# Sequence changes in a minibinder against a DUF4286 family protein

The target was a DUF4286 family protein from Flavobacteriales, possibly a single domain of it. The site considered here combined a helical surface with neighbouring strand and loop residues.

Target sequence: MISTMIIYNVTVSVDKSIVNDWLKWMRNDHVPEIISTKIFNKAQINRLITENDSGHTFAVSYSCKSMKDLHNYQVNYAPLLQQKHFKKFGDKAVAFRTIMEVIDIF

Starting minibinder, 73 residues: MKIEEYENFKKISLKDKKGNEYVLIVMDFPGVDYELGAYKKDGEDIYKFYEYKTKSKKEILKKANEVIKEILK

Co-folded model of the target and the binder:
Amino acid sequence: MISTMIIYNVTVSVDKSIVNDWLKWMRNDHVPEIISTKIFNKAQINRLITENDSGHTFAVSYSCKSMKDLHNYQVNYAPLLQQKHFKKFGDKAVAFRTIMEVIDIF
Amino acid sequence: MKIEEYENFKKISLKDKKGNEYVLIVMDFPGVDYELGAYKKDGEDIYKFYEYKTKSKKEILKKANEVIKEILK
Repeated sequence: MISTMIIYNVTVSVDKSIVNDWLKWMRNDHVPEIISTKIFNKAQINRLITENDSGHTFAVSYSCKSMKDLHNYQVNYAPLLQQKHFKKFGDKAVAFRTIMEVIDIF
Repeated sequence: MKIEEYENFKKISLKDKKGNEYVLIVMDFPGVDYELGAYKKDGEDIYKFYEYKTKSKKEILKKANEVIKEILK
């Protein structure tokens, strides 16, 4: 029934000085390119709201059907796409990646 | 064994004695860390069977070589 089984989540701590540039690039270039791989059927950018975060940490979640699809992405697409991100923003946009399985949706 | 070198990562493709295909991805994030992912191909499916992360270039290369040796054993 559920067509999405895996969430590939990239939490990015973004330097205040480049947040607007990062969001523009993510929205217009990077996320579309990741979706174009046809591995992920949905992407969502969420901003973390916490007391110790001045609004510059984001969770970018990509949904796919299986771990097999995610591993395909990691071998065939992720290295170049991650290199593009790092080349543009370096240590001003530091990513932490987590993989989650969808257990239930209510 | 085929090694493809890119600016900040390398992709190592190899086969074991039975003909199974494997890929290792060694990522370099300057100023942050090094990451190794090792994958086995089964037809069109790809399965990760090892991953490692360290700030040491020497250590990540050592781990990559260990995985390669195990595959070729």

The helical part of the site ran from target K68 to K87 and mixed polar side chains, such as H71, Q82 and Q83, with the nonpolar V75, P79, L80 and F86. Target G90 and D91 lay in a loop, followed by strand residues V94, A95 and R97.

All structures and binding outcomes described here were computed predictions, not measurements. A script made each candidate by changing the parent sequence, meaning the best binder up to that point. The starting design could not be placed on the target with confidence.

## 1. M27->L and K48->N

There was reason to expect that M27->L with K48->N made binding neither much stronger nor much weaker. The binder kept a hydrophobic side chain in strand 3 and lost a positive charge in strand 5. Its placement remained uncertain, and neither change was kept.

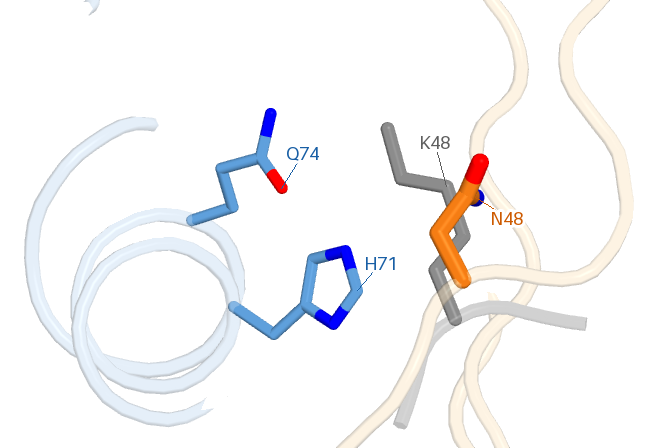
Binder K48->N with target H71 and Q74, showing the old side chain in gray, the new one in orange and target residues in blue. These views use one predicted model apiece and draw its polar contacts as dashes; the discussion ignores those that don't recur across predictions.

## 2. E7->R and V32->N

With the parent sequence as the baseline, E7->R and V32->N kept predicted affinity about level. The first reversed a loop charge, and the second made a strand 4 position polar. No reliable interface emerged, and the parent sequence was retained.

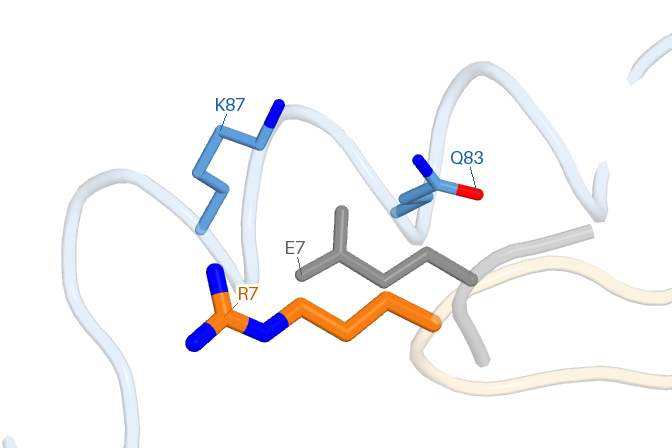
Binder E7->R with target Q83 and K87.

## 3. D45->P

D45->P likely disfavored complex formation, according to the prediction. Proline removed a negative charge and a backbone hydrogen-bond donor from binder strand 5. It may have distorted the strand, although no dependable contacts were available to support this. The change was dropped.

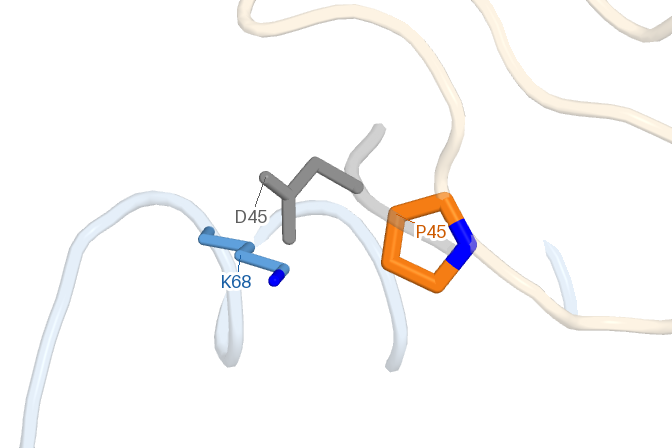
Binder D45->P with target K68.

## 4. N8->G and I46->D

N8->G and I46->D, compared with the parent sequence, produced looser predicted binding and were discarded. Glycine may have made the binder loop more flexible, while aspartate is less suited to a strand than isoleucine. Their effects could not be separated, and the binding mode stayed undefined.

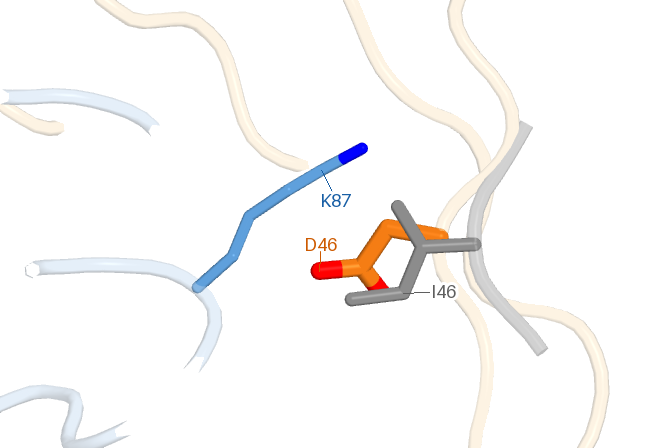
Binder I46->D with target K87, the old binder superimposed on the new pose.

## 5. S13->Y and P30->N

S13->Y with P30->N was expected to leave binding about as strong as before. Adding an aromatic ring to binder strand 2 and removing a rigid proline from a loop did not settle the binder on the target. Neither change was carried forward.

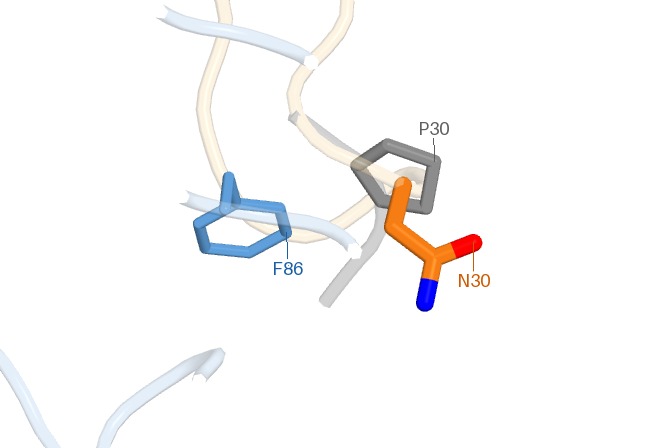
Binder P30->N with target F86, the old binder superimposed on the new pose.

## 6. Y39->F and K48->E

Against the parent sequence, Y39->F and K48->E held computed affinity near baseline. The binder lost a hydroxyl in strand 4 and had a charge reversed in strand 5, still without a trustworthy placement. The parent sequence stood.

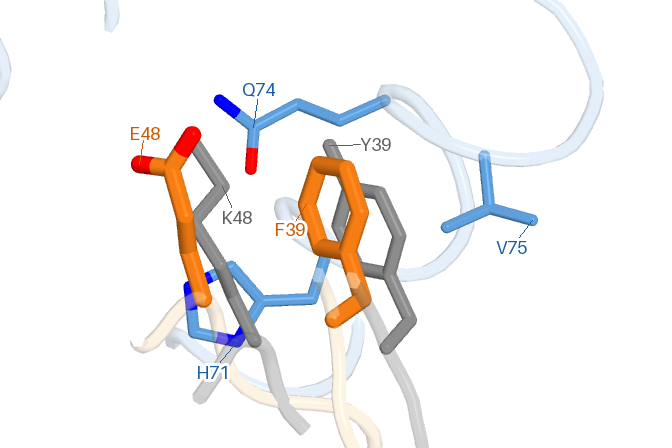
Binder Y39->F and K48->E with target H71, Q74 and V75.

## 7. K11->Y and V23->L

K11->Y with V23->L was predicted to disfavor complex formation. An aromatic ring replaced a charge in binder strand 2, and a hydrophobic side chain in strand 3 grew larger. No reliable contacts explained the loss, and both changes were dropped.

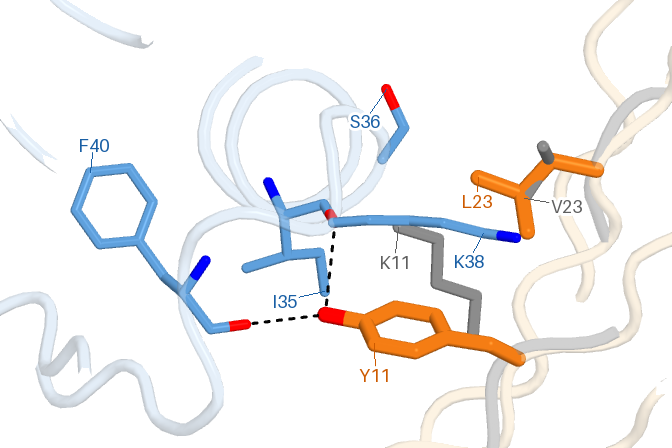
Binder K11->Y and V23->L with target I35, S36, K38 and F40, the old binder overlaid on the new pose.

## 8. Y6->L and I25->S

Y6->L and I25->S produced looser modelled binding than the parent sequence and were not kept. The binder lost an aromatic ring from a loop and hydrophobic bulk from strand 3. Reduced nonpolar packing was a plausible cause, but the complex was too uncertain to show it.

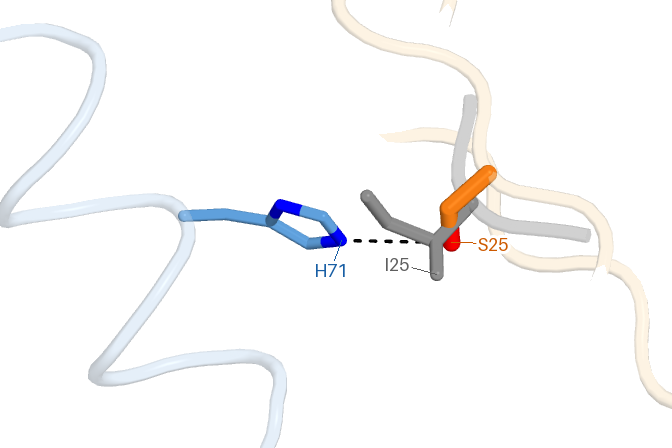
Binder I25->S with target H71, the old binder overlaid on the new pose.

## 9. F9->Q and M27->L

There was reason to expect that F9->Q with M27->L made binding weaker. M27->L had been part of the roughly neutral candidate 1, which cast suspicion on the loss of phenylalanine from binder strand 2. However, that change was not tested alone, and the interface remained unresolved. Both were discarded.

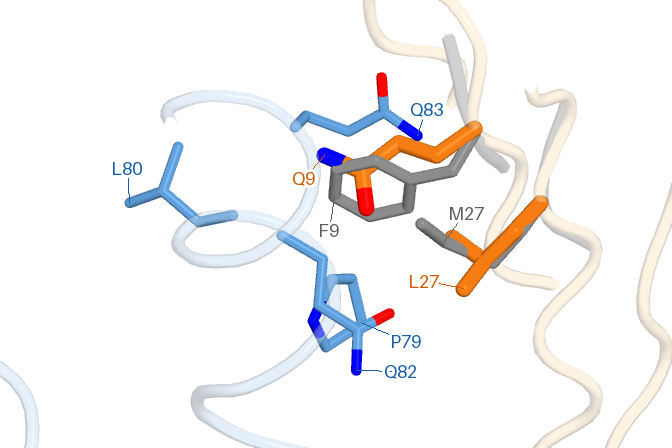
Binder F9->Q and M27->L with target P79, L80, Q82 and Q83.

## 10. V23->F and E44->K

Relative to the parent sequence, V23->F and E44->K lowered predicted affinity. The larger ring may have crowded binder strand 3, or the reversed loop charge may have been unfavorable. No credible placement distinguished these possibilities, and the parent sequence was retained.

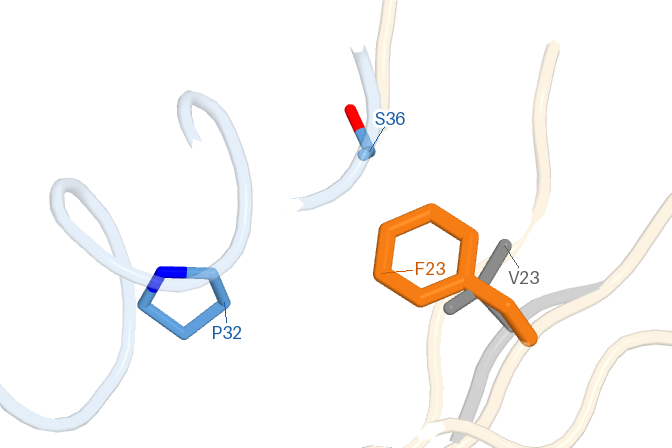
Binder V23->F with target P32 and S36, the old binder superimposed on the new pose.

## 11. E7->W and Y47->K

E7->W with Y47->K likely disfavored formation of the modelled complex. The binder gained a bulky aromatic group in a loop and traded another for a charge in strand 5. Contacts were too uncertain to account for the result, and neither change was kept.

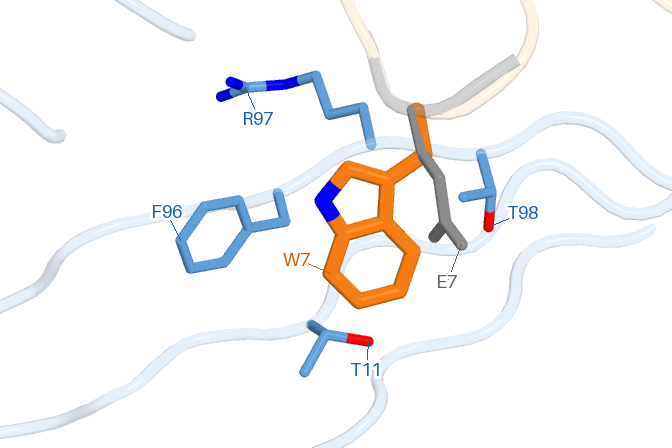
Binder E7->W with target T11, F96, R97 and T98, the old binder superimposed on the new pose.

## 12. E7->R and K11->R

E7->R and K11->R, compared with the parent sequence, produced looser predicted binding and were dropped. The strand 2 change conserved charge, and the loop change had appeared in the roughly neutral candidate 2. With the binder's position unsettled, the decline went unexplained.

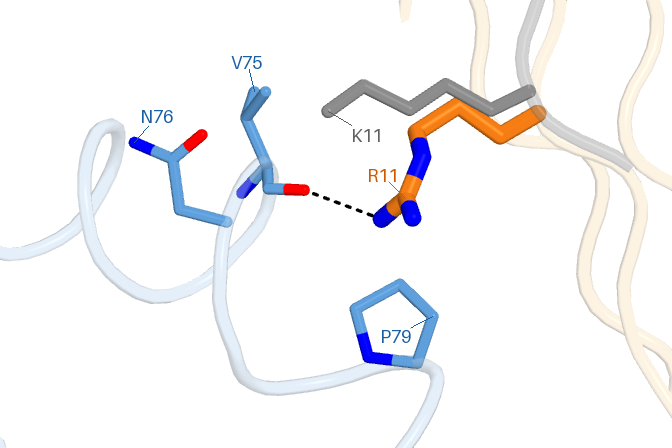
Binder K11->R with target V75, N76 and P79.

## 13. E7->Y

E7->Y was expected to make binding neither appreciably stronger nor weaker. Replacing this acidic binder loop residue with an aromatic one was not enough to define an interface. The parent sequence stood.

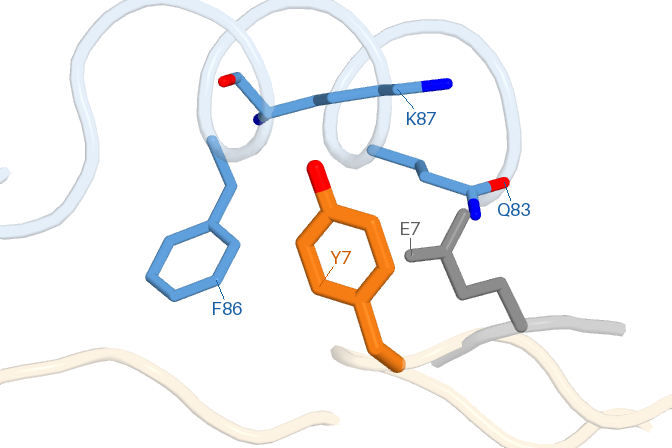
Binder E7->Y with target Q83, F86 and K87.

## 14. E7->F and V23->E

With the parent sequence as the baseline, E7->F and V23->E lowered computed affinity. Because the similar E7->Y had been tolerated, the new charge in binder strand 3 was the likelier cause, though no dependable contacts supported that inference. Both changes were discarded.

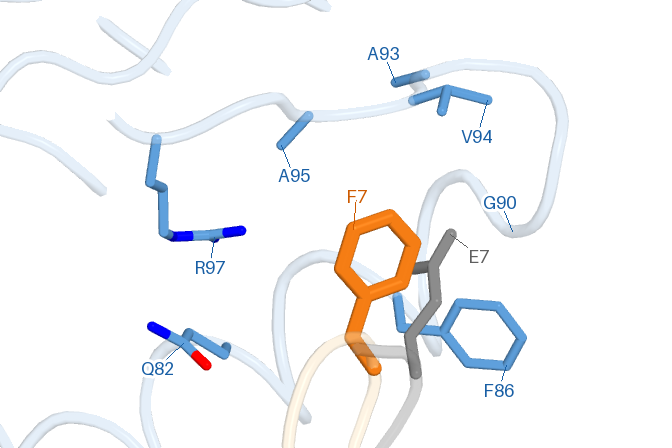
Binder E7->F with target residues including Q82, F86, V94 and R97, the old binder overlaid on the new pose.

## 15. E7->L and I46->K

E7->L with I46->K was predicted to disfavor complex formation, and placement again stayed uncertain. As in candidate 4, a charge replaced the isoleucine in binder strand 5. This suggested a preference for a hydrophobic residue there, although both candidates carried a second change. The starting design remained the parent sequence.

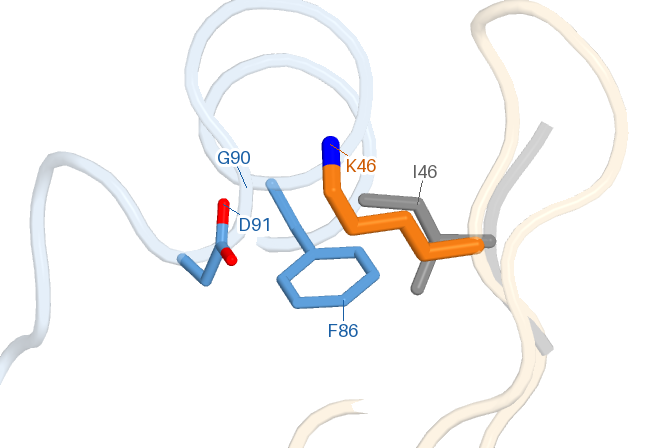
Binder I46->K with target F86, G90 and D91, the old binder overlaid on the new pose.

## 16. N8->T

N8->T, compared with the parent sequence, produced tighter predicted binding. The binder now took up a defined position, in which loop residue T8 rested against target Q83 and formed both a backbone and a side-chain hydrogen bond with it. Threonine offers a hydroxyl suited to a glutamine amide, and its branched side chain may also have steadied the loop. This candidate became the parent sequence.

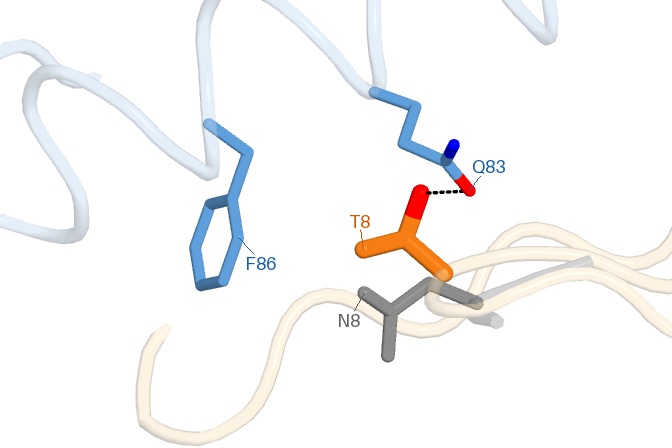
Binder N8->T with target Q83 and F86.

## 17. K48->L

There was reason to expect that K48->L made binding far weaker. In the parent sequence, K48 in binder strand 5 lay against target H71 and made a backbone hydrogen bond to it. With leucine, the binder could no longer be placed reliably.

Leucine has the same backbone groups, so its shorter, branched side chain may have fitted poorly beside H71. Asparagine and glutamate had made little difference here, but only in paired changes to a design with no defined interface to lose. K48 was retained.

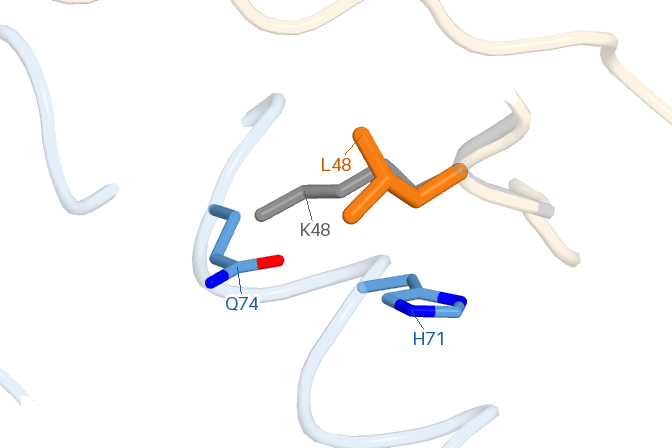
Binder K48->L with target H71 and Q74, the variant superimposed on the earlier design's pose.

## 18. M27->F and D33->Y

Against the parent sequence, M27->F and D33->Y raised predicted affinity. In binder strand 3, M27 had contacted target P79, whereas F27 reached both P79 and Q82. A flat aromatic ring can pack well against proline and the aliphatic part of glutamine.

In binder strand 4, D33 had made no consistent contact with the target, and Y33 only grazed target R97. The contacts pointed more toward F27, but neither change was tested alone. Both entered the parent sequence.

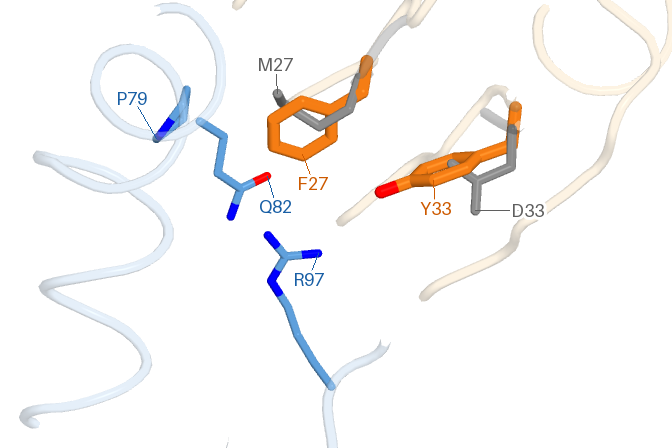
Binder M27->F and D33->Y with target P79, Q82 and R97.

## 19. T8->N and I46->Y

T8->N with I46->Y likely favored complex formation, according to the prediction. Restoring asparagine to the binder loop gave up the side-chain hydrogen bond to target Q83, preserved the backbone bond and packing there, and added contact with target F86. In binder strand 5, Y46 kept the backbone hydrogen bond to target H71 and the contact with V75, but lacked the packing that I46 had made against H71.

Elsewhere, binder F29 gained contact with target Q82, and binder V32 with target F86. The benefit may therefore have come from an adjustment of the whole interface, and it could not be assigned to either change. Threonine at position 8 was evidently not essential in this background. Both changes were kept.

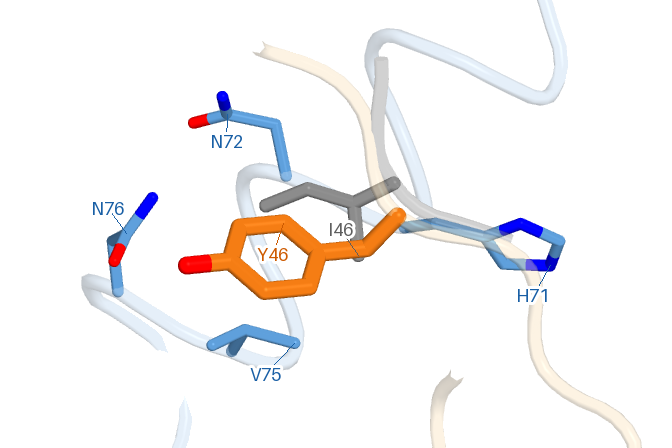
Binder I46->Y with target H71, N72, V75 and N76.

## Final design and target preferences

Candidate 19 was the best design overall, with a confidently modelled interface and far better predicted binding than the start. Its net changes were M27->F, D33->Y and I46->Y.

Final sequence: MKIEEYENFKKISLKDKKGNEYVLIVFDFPGVYYELGAYKKDGEDYYKFYEYKTKSKKEILKKANEVIKEILK

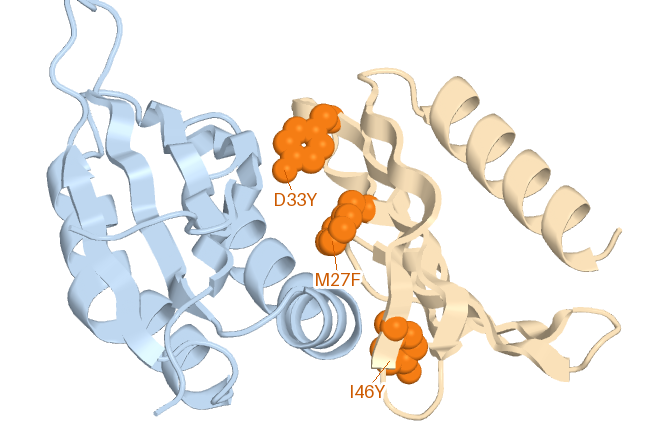
The final complex, with the target in pale blue, the binder in pale orange and side chains that differ from the start as orange spheres.

The predictions favored a binder that covered the target's helical surface with aromatic and aliphatic side chains. Binder Y6, F9, I25 and F27 covered the patch formed by target P79 and L80, and binder F27 and F29 met target Q82. Binder N8, F29, P30 and V32 gathered around target F86, with V32 also reaching target D91 and V94. Binder Y39 lay against target H71, Q74 and V75, and binder Y46 also touched V75.

Polar contacts flanked this packing. Backbone hydrogen bonds joined binder E7 and N8 to target Q83, and binder Y46 to target H71, which binder K48 also contacted. The acidic binder residues E7 and D45 formed salt bridges with target K87 and K68, respectively. At the target strand, binder Y33 hydrogen-bonded to R97, and binder K53 to the backbone of A95. Most of these contacts were not tested individually.

Overall, the predictions favored a small polar residue at binder position 8, lysine at 48, and aromatic residues at 27, 33 and 46, although each aromatic arrived in a paired change. They argued most directly against leucine at 48 and proline at 45. More tentatively, because the evidence came from pairs, they disfavored a charge at 46, polar replacements for F9 or I25, and replacement of V23.